The target was a DUF2383 domain-containing protein from Hyphomicrobiales.

Target sequence: MGDFIRCLKILHTSLVDTRIGYQQGLKDAGGTGLASLFAERIEIHGQHADAVAAQLKRMGVPTDPRGSFTGTLDRAVMKLSSLFTRLDEKFLPQLIGGEQRLLLHYDKAIEDCSPENADYAVLLGQRDALRQRIAEMKAQAGMSG

Starting minibinder sequence: SLDEIAHYVNEAVKSPRKARLAARILSDPIDEFEERLKDPELSDDNRAELRHDIRVLRRLRRKLRQ

This is the structural model for those sequences.
Amino acid sequence: MGDFIRCLKILHTSLVDTRIGYQQGLKDAGGTGLASLFAERIEIHGQHADAVAAQLKRMGVPTDPRGSFTGTLDRAVMKLSSLFTRLDEKFLPQLIGGEQRLLLHYDKAIEDCSPENADYAVLLGQRDALRQRIAEMKAQAGMSG
Amino acid sequence: SLDEIAHYVNEAVKSPRKARLAARILSDPIDEFEERLKDPELSDDNRAELRHDIRVLRRLRRKLRQ
């Protein structure tokens, strides 16, 4: 299943990029109302990335803990933008968009995964947790508007 | 994207303080990409992409340091 492995690699890269992005955001947003959200997302995406990396390792597929080139550039953009704006709750729509892109990668990986695979349940659980958290973030953003 | 970075660089050059901070910020992706170029298993396409990105980022950093 070359498509499953490819989807899983994309998912792992997206989890790594997202975690690193939140790590950078926490450094820049210290003392704001988003610090607790960022710390939580760092921990959760780290745990989820580690589980997906373990799946790939069992398949003999190497992973890159550094993330993608695009992820590196996107983090530089965020850090540059912070020179002109504060990282506060007005940033929630951008964060939600990133989490929604991650959800699409889960969907693609799950589509190609056999339901009898032990990793299937892990991916479903991670996607369900992500769906719930996106709904909570959207509710928080709507309360601000 | 490199276009978004260029946009913020063009704004940051208007303030000496922001220009110094932005130059420091650009050093991180430059250093990371230079380190990635040491990977012998990099594809030719990825190597060319990194070299291009480094060239652009270094040009923007030089602009900030003027």
């Amino acid at each position: 299943m070359g498509d499953f492995i490819r989807c899983l690699k994309i998912l792992h890269t997206s989890l790594v990029d997202t975690r690193i992005g939140y790590q950078q955001g926490l450094k820049d947003a210290g003392g704001t109302g988003l610090a607790s959200l960022f710390a939580e997302r760092i921990e959760i995406h780290g745990q989820h990335a580690d589980a997906v990396a373990a799946q790939l390792k069992r398949m003999g597929v190497p992973t890159d803990p550094r993330g993608s080139f695009t992820g590196t550039l996107d983090r530089a953009v965020m850090k540059l933008s912070s020179l002109f704006t504060r990282l506060d709750e007005k940033f929630l729509p951008q964060l939600i968009g990133g989490e929604q892109r991650l959800l699409l990668h889960y969907d693609k990986a799950i589509e190609d995964c056999s339901p009898e695979n032990a990793d299937y349940a892990v991916l479903l659980g991670q996607r369900d947790a992500l769906r719930q958290r996106i709904a909570e973030m959207k509710a928080q953003a709507g309360m601000s508007g | 994207s490199l276009d978004e970075i260029a946009h913020y660089v063009n704004e940051a050059v208007k303030s000496p303080r922001k220009a110094r901070l932005a130059a420091r910020i650009l050093s991180d992706p430059i250093d990371e990409f230079e380190e990635r170029l040491k990977d012998p298993e990099l594809s030719d396409d990825n190597r060319a992409e990194l070299r291009h990105d480094i060239r652009v980022l270094r040009r923007l950093r030089r602009k900030l340091r003027q």

Every structure and outcome here came from computation, not from an assay.

The first mutant combined L2F, D28Y and R36E in the binder, and was predicted to bind less tightly than the starting design. R36 had formed a salt bridge with target D64 and hydrogen bonds to the backbone of target R66 and G67. Glutamate paired with target R66 instead, but gave up those bonds and put a negative charge beside D64. Y28 lost the salt bridge to target K79, while F2 still met target L73. The lost polar contacts probably outweighed the new one, and the starting sequence remained the working design.

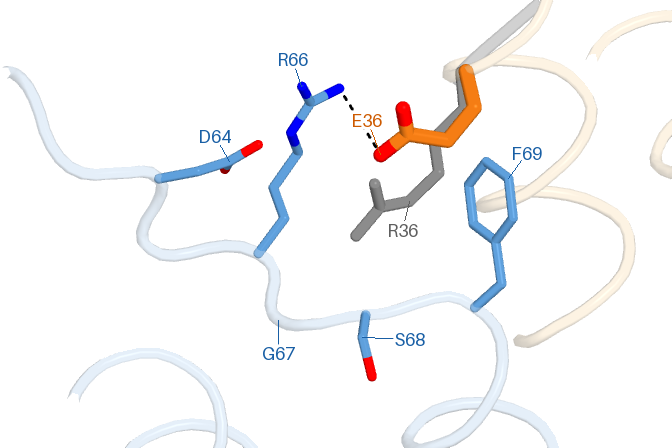
R36E beside target D64 and R66 to F69, with the old side chain in gray, the new one in orange and target residues in blue. These views use one predicted model apiece and draw its polar contacts as dashes; the description keeps to bonds found in a majority of the models.

L2A, E4A and R36W together were predicted to preserve affinity. Tryptophan lay against target R66, S68 and F69 in place of arginine's polar bonds. A2 no longer reached target L73, but A4 removed a like charge near target D74, and binder E32 gained a salt bridge with target R75. Gains and losses may have cancelled, and the substitutions were not kept.

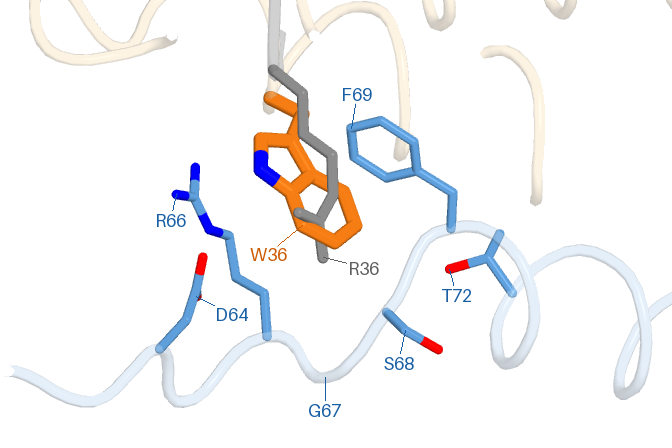
R36W among target D64, R66 to F69, and T72.

With A22M and E32G, predicted binding moved downward. Methionine reached target L80, L83 and F84, covering more than alanine had, but glycine lost glutamate's hydrogen bond and packing with target T72. Glycine also tends to destabilize helices, so it may have cost the binder's second helix more than a contact.

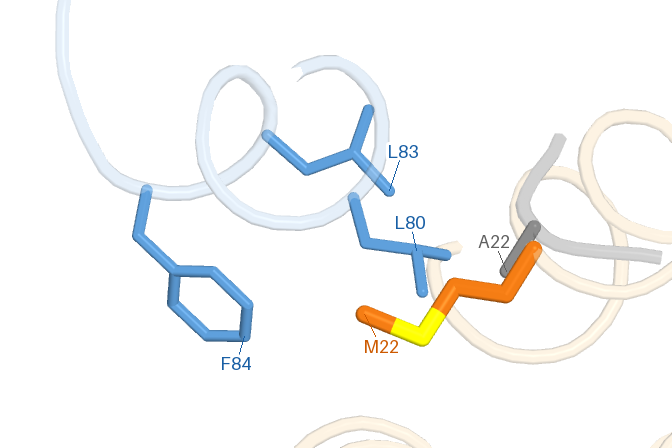
A22M beside target L80, L83 and F84.

Against a mutant carrying E11D and L50F, the working design remained the better predicted binder. D11 still touched target F84 and F50 still touched target F69, but binder N46 lost its contact with F69. The bulkier residue at position 50 may have disturbed the fit around that ring.

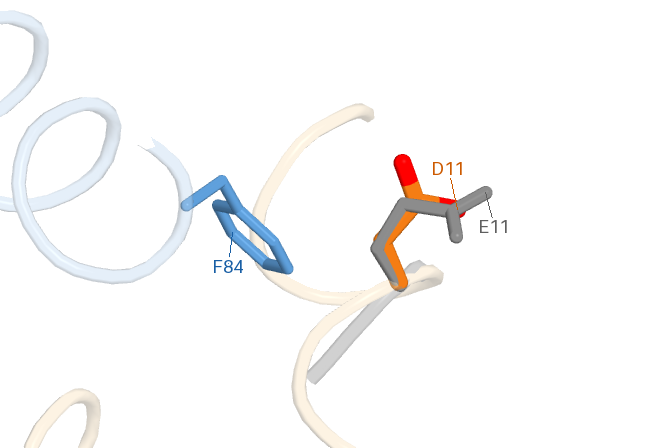
E11D beside target F84.

Under E32V and E49I, the modelled interaction was essentially unaffected. Valine kept the contact with target T72 without the hydrogen bond, while isoleucine only grazed target F69. Neither that bond nor close packing from binder position 49 therefore seemed essential. The working design stayed as it was.

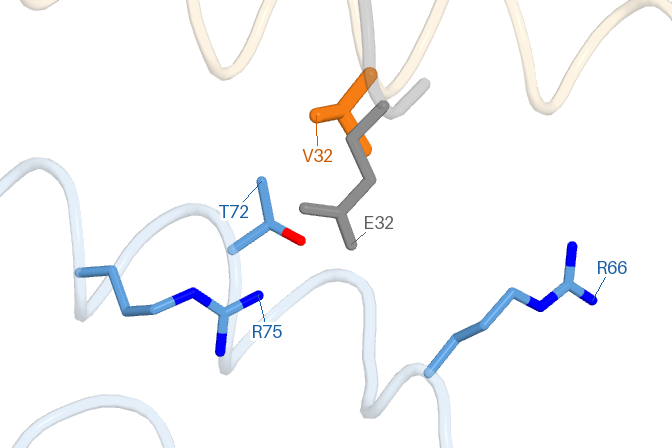
E32V near target R66, T72 and R75.

The mutant with L42H and N46Q was predicted to form a tighter complex than the working design. L42, in a binder loop, had made no lasting contact, whereas histidine settled against target F69. Glutamine, in the third helix, maintained position 46's contact with the same ring. Fuller enclosure of this aromatic side chain plausibly explained the gain, and both substitutions were carried forward.

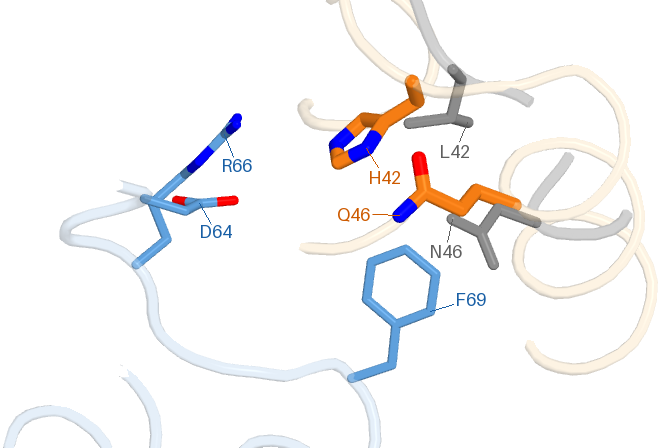
L42H and N46Q near target D64, R66 and F69.

Q46S and E49L, compared with the new working design, were predicted to reduce affinity. The short serine scarcely reached target F69, and leucine made no consistent contact where glutamate had met the ring. Since an earlier mutant had tolerated a loosened contact at binder position 49, the shortening at position 46 was the likelier cause.

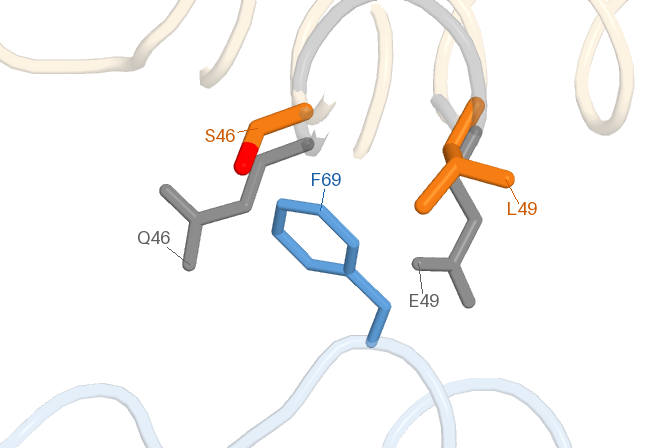
Q46S and E49L beside target F69.

For E11L with L50W, the direction of predicted binding was sharply downward. L11 stayed against target F84. W50 stayed against target F69 and binder D53 joined it, but binder R36 lost its salt bridge to target D64 and its packing with target R66 and F69. As with phenylalanine, a large ring at position 50 appeared to displace a neighbor.

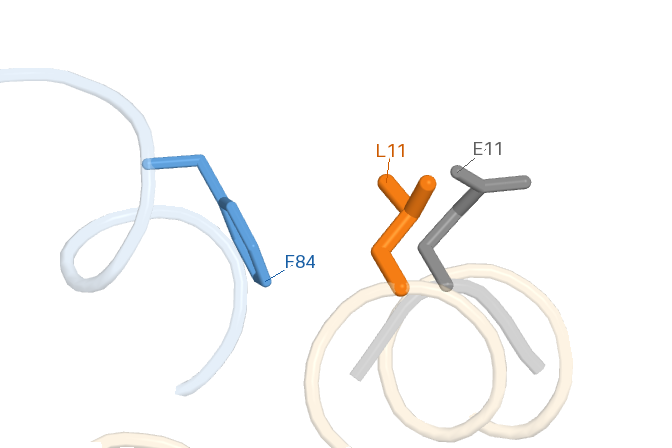
E11L beside target F84.

E11I and Q46R left the working design the better predicted binder by a wide margin. I11 still met target F84 and R46 still met target F69, so the contacts did not explain the loss. This was, however, the second steep decline to include an aliphatic residue at binder position 11.

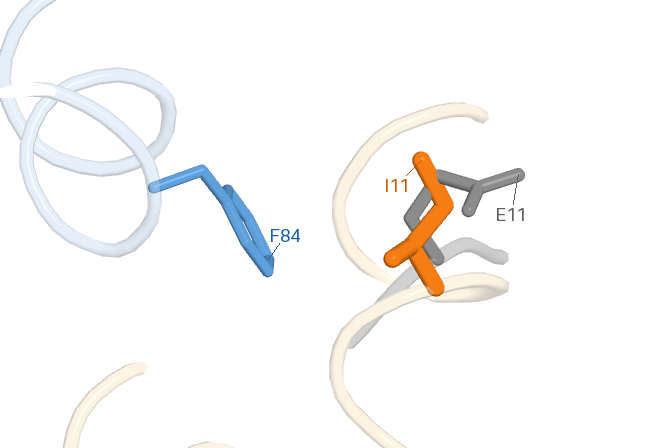
E11I beside target F84.

Under S1M and L50I, the modelled interaction was disfavored. Methionine lay against target L73 and D74, which serine had only brushed, but binder I5 lost its contact with L73. Although I50 retained target F69, binder Q46 and E49 both parted from it. Even an isomer of leucine may have been enough to upset that cluster.

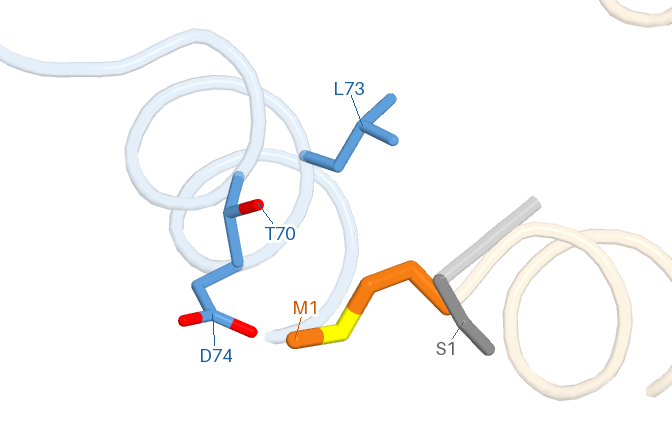
S1M near target T70, L73 and D74.

The mutant bearing S1P and A22E was predicted to bind more tightly than the working design. Two glancing contacts became fuller ones, with proline against target L73 and glutamate against target L80 and L83. Meanwhile, binder I5 parted from target L73, and binder Y8 from target V77. Proline suits the start of a helix, and glutamate's methylene groups can cover leucines while its charge stays in water. Either could have contributed, and both entered the working design.

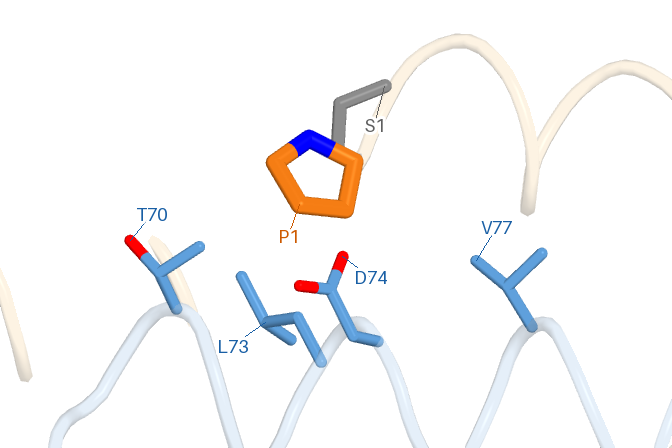
S1P near target T70, L73, D74 and V77.

D39Y and E41R, both in a binder loop, were predicted to lower affinity. D39 had formed a salt bridge with target R66, and E41 had lain at the edge of contact with it. Neither replacement engaged the target steadily. Removing two acids and adding a base probably made the loop a poorer partner for that arginine, and new contacts from binder P1 and I5 did not compensate.

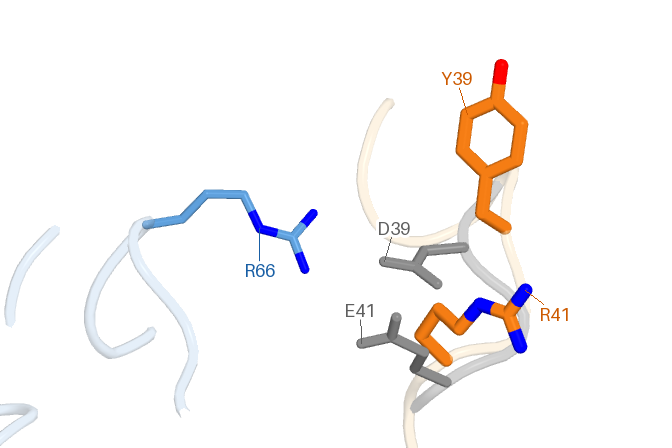
D39Y and E41R near target R66.

With L21F, E32D and F33R, predicted binding fell steeply. The mutant could not be placed reliably on the target, so its contacts were unknown. Previously, L21 had touched target L83, E32 had bonded to target T72, and F33 had nestled among target F69, T72 and L73. A charge in that largely nonpolar site was a likely cause, although it was not tested alone.

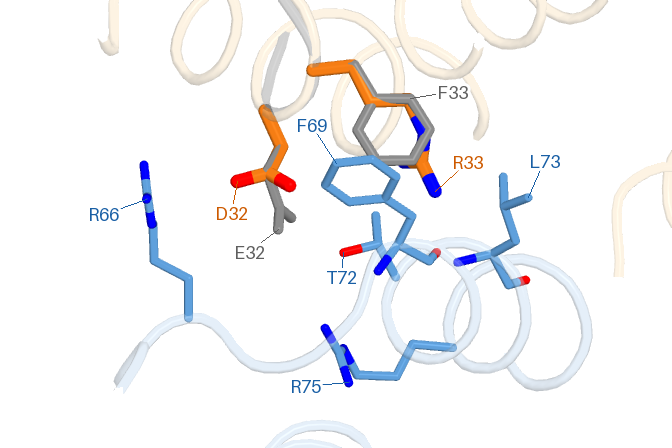
F33R and E32D, laid onto the earlier design's pose, near target R66, F69, T72, L73 and R75.

Set against K18I, F33S and R36Q, the working design was expected to be much the stronger binder. Again, no dependable binding arrangement emerged. K18 had touched target F84, F33 had spanned target F69 to L73, and R36 had paired with target D64. Serine could hardly fill the space of an aromatic ring, and since an earlier mutant had tolerated replacing R36, suspicion fell mainly on the loss of F33.

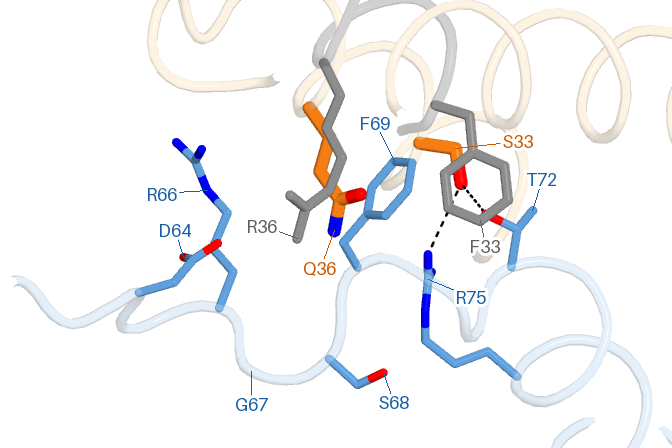
R36Q and F33S near target D64, R66 to F69, T72 and R75.

Under I25K and E32L, the modelled interaction was strongly disfavored, and the binder's position became uncertain. I25 had rested against target K79, L80 and L83, so lysine would have brought a positive charge beside two leucines and another lysine. L32 could not hydrogen-bond to target T72 through its side chain, but neither could the tolerated valine, which pointed to I25K as the more damaging substitution.

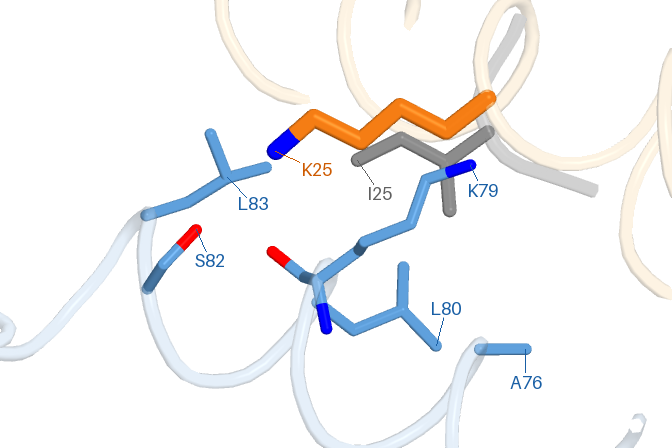
I25K, laid onto the earlier design's pose, near target A76, K79, L80, S82 and L83.

The complex with the E11R, E22K and D53Y mutant was predicted to be tighter than that with the working design. D53 had barely reached target L73, whereas tyrosine lay against both L73 and F69. R11 kept the contact with target F84, and K22 kept target L83 but not L80. Binder I5 regained target L73, while binder K18 left target F84. The added aromatic packing offered the simplest explanation, though its share could not be separated, and all three substitutions were retained.

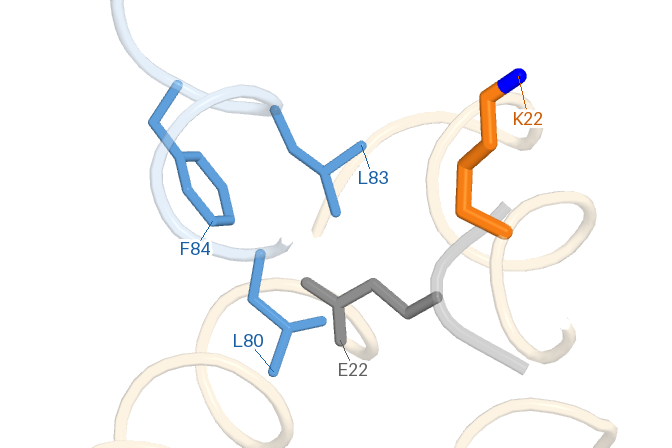
E22K beside target L80, L83 and F84.

E4V and R11Y were predicted to weaken affinity relative to this working design. Valine kept the contact with target V77 and removed the like charge near target D74, tyrosine stayed against target F84, and binder D28 regained a salt bridge with target K79. These seemingly favorable contacts did not account for the decline.

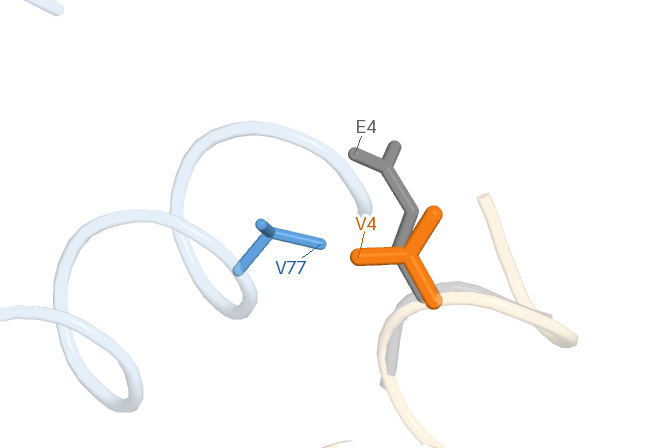
E4V beside target V77.

For V9T with K22L, predicted binding shifted downward. Threonine lost valine's marginal contact with target L80. Leucine touched both L80 and L83 of the target, and binder K18 returned to target F84, but binder I5 again lost target L73. As with methionine earlier, added nonpolar contact at position 22 did not ensure a gain, and the polar threonine may also have unsettled the first helix.

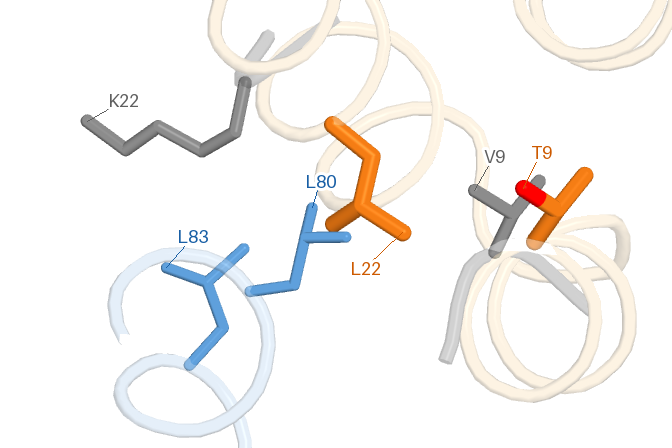
K22L and V9T near target L80 and L83.

The best design overall carried S1P, E11R, A22K, L42H, N46Q and D53Y relative to the start. It was predicted to bind far better than the starting design, and its interface was modelled with confidence.

Final sequence: PLDEIAHYVNRAVKSPRKARLKARILSDPIDEFEERLKDPEHSDDQRAELRHYIRVLRRLRRKLRQ

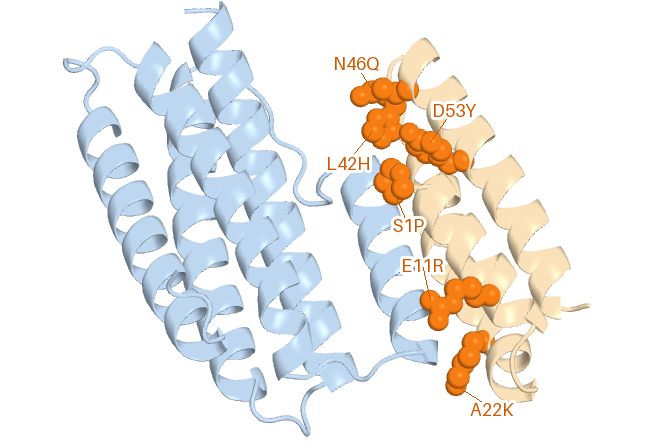
The whole final complex, with the target in pale blue, the binder in pale orange and the side chains that differ from the start as orange spheres.

The predictions favored a binder that covered the target's nonpolar helical face from F69 to F84, although the role of each position was inferred from substitutions made in groups. At the center, they favored an aromatic residue at binder position 33, against target F69, T72 and L73, and an aliphatic one at position 25, against target K79, L80 and L83. Binder P1, L2, I5 and Y8 extended this cover, though the last two were never varied. Target F69 was best surrounded by binder H42, Q46, L50 and Y53. Beside it, binder R36 and D39 complemented the charges of target D64 and R66, while binder positions 11 and 22 fared best with long, charged side chains.

The predictions disfavored mutants that put a charge at binder position 25 or 33, removed the ring at 33, or replaced leucine at 50. They also went against those with glycine at 32, an acid at 36, no acids at 39 and 41, or large hydrophobic residues at 11 or 22. Added contact seemed most useful where it enclosed target F69 and L73 without displacing the binder residues already gathered around the ring.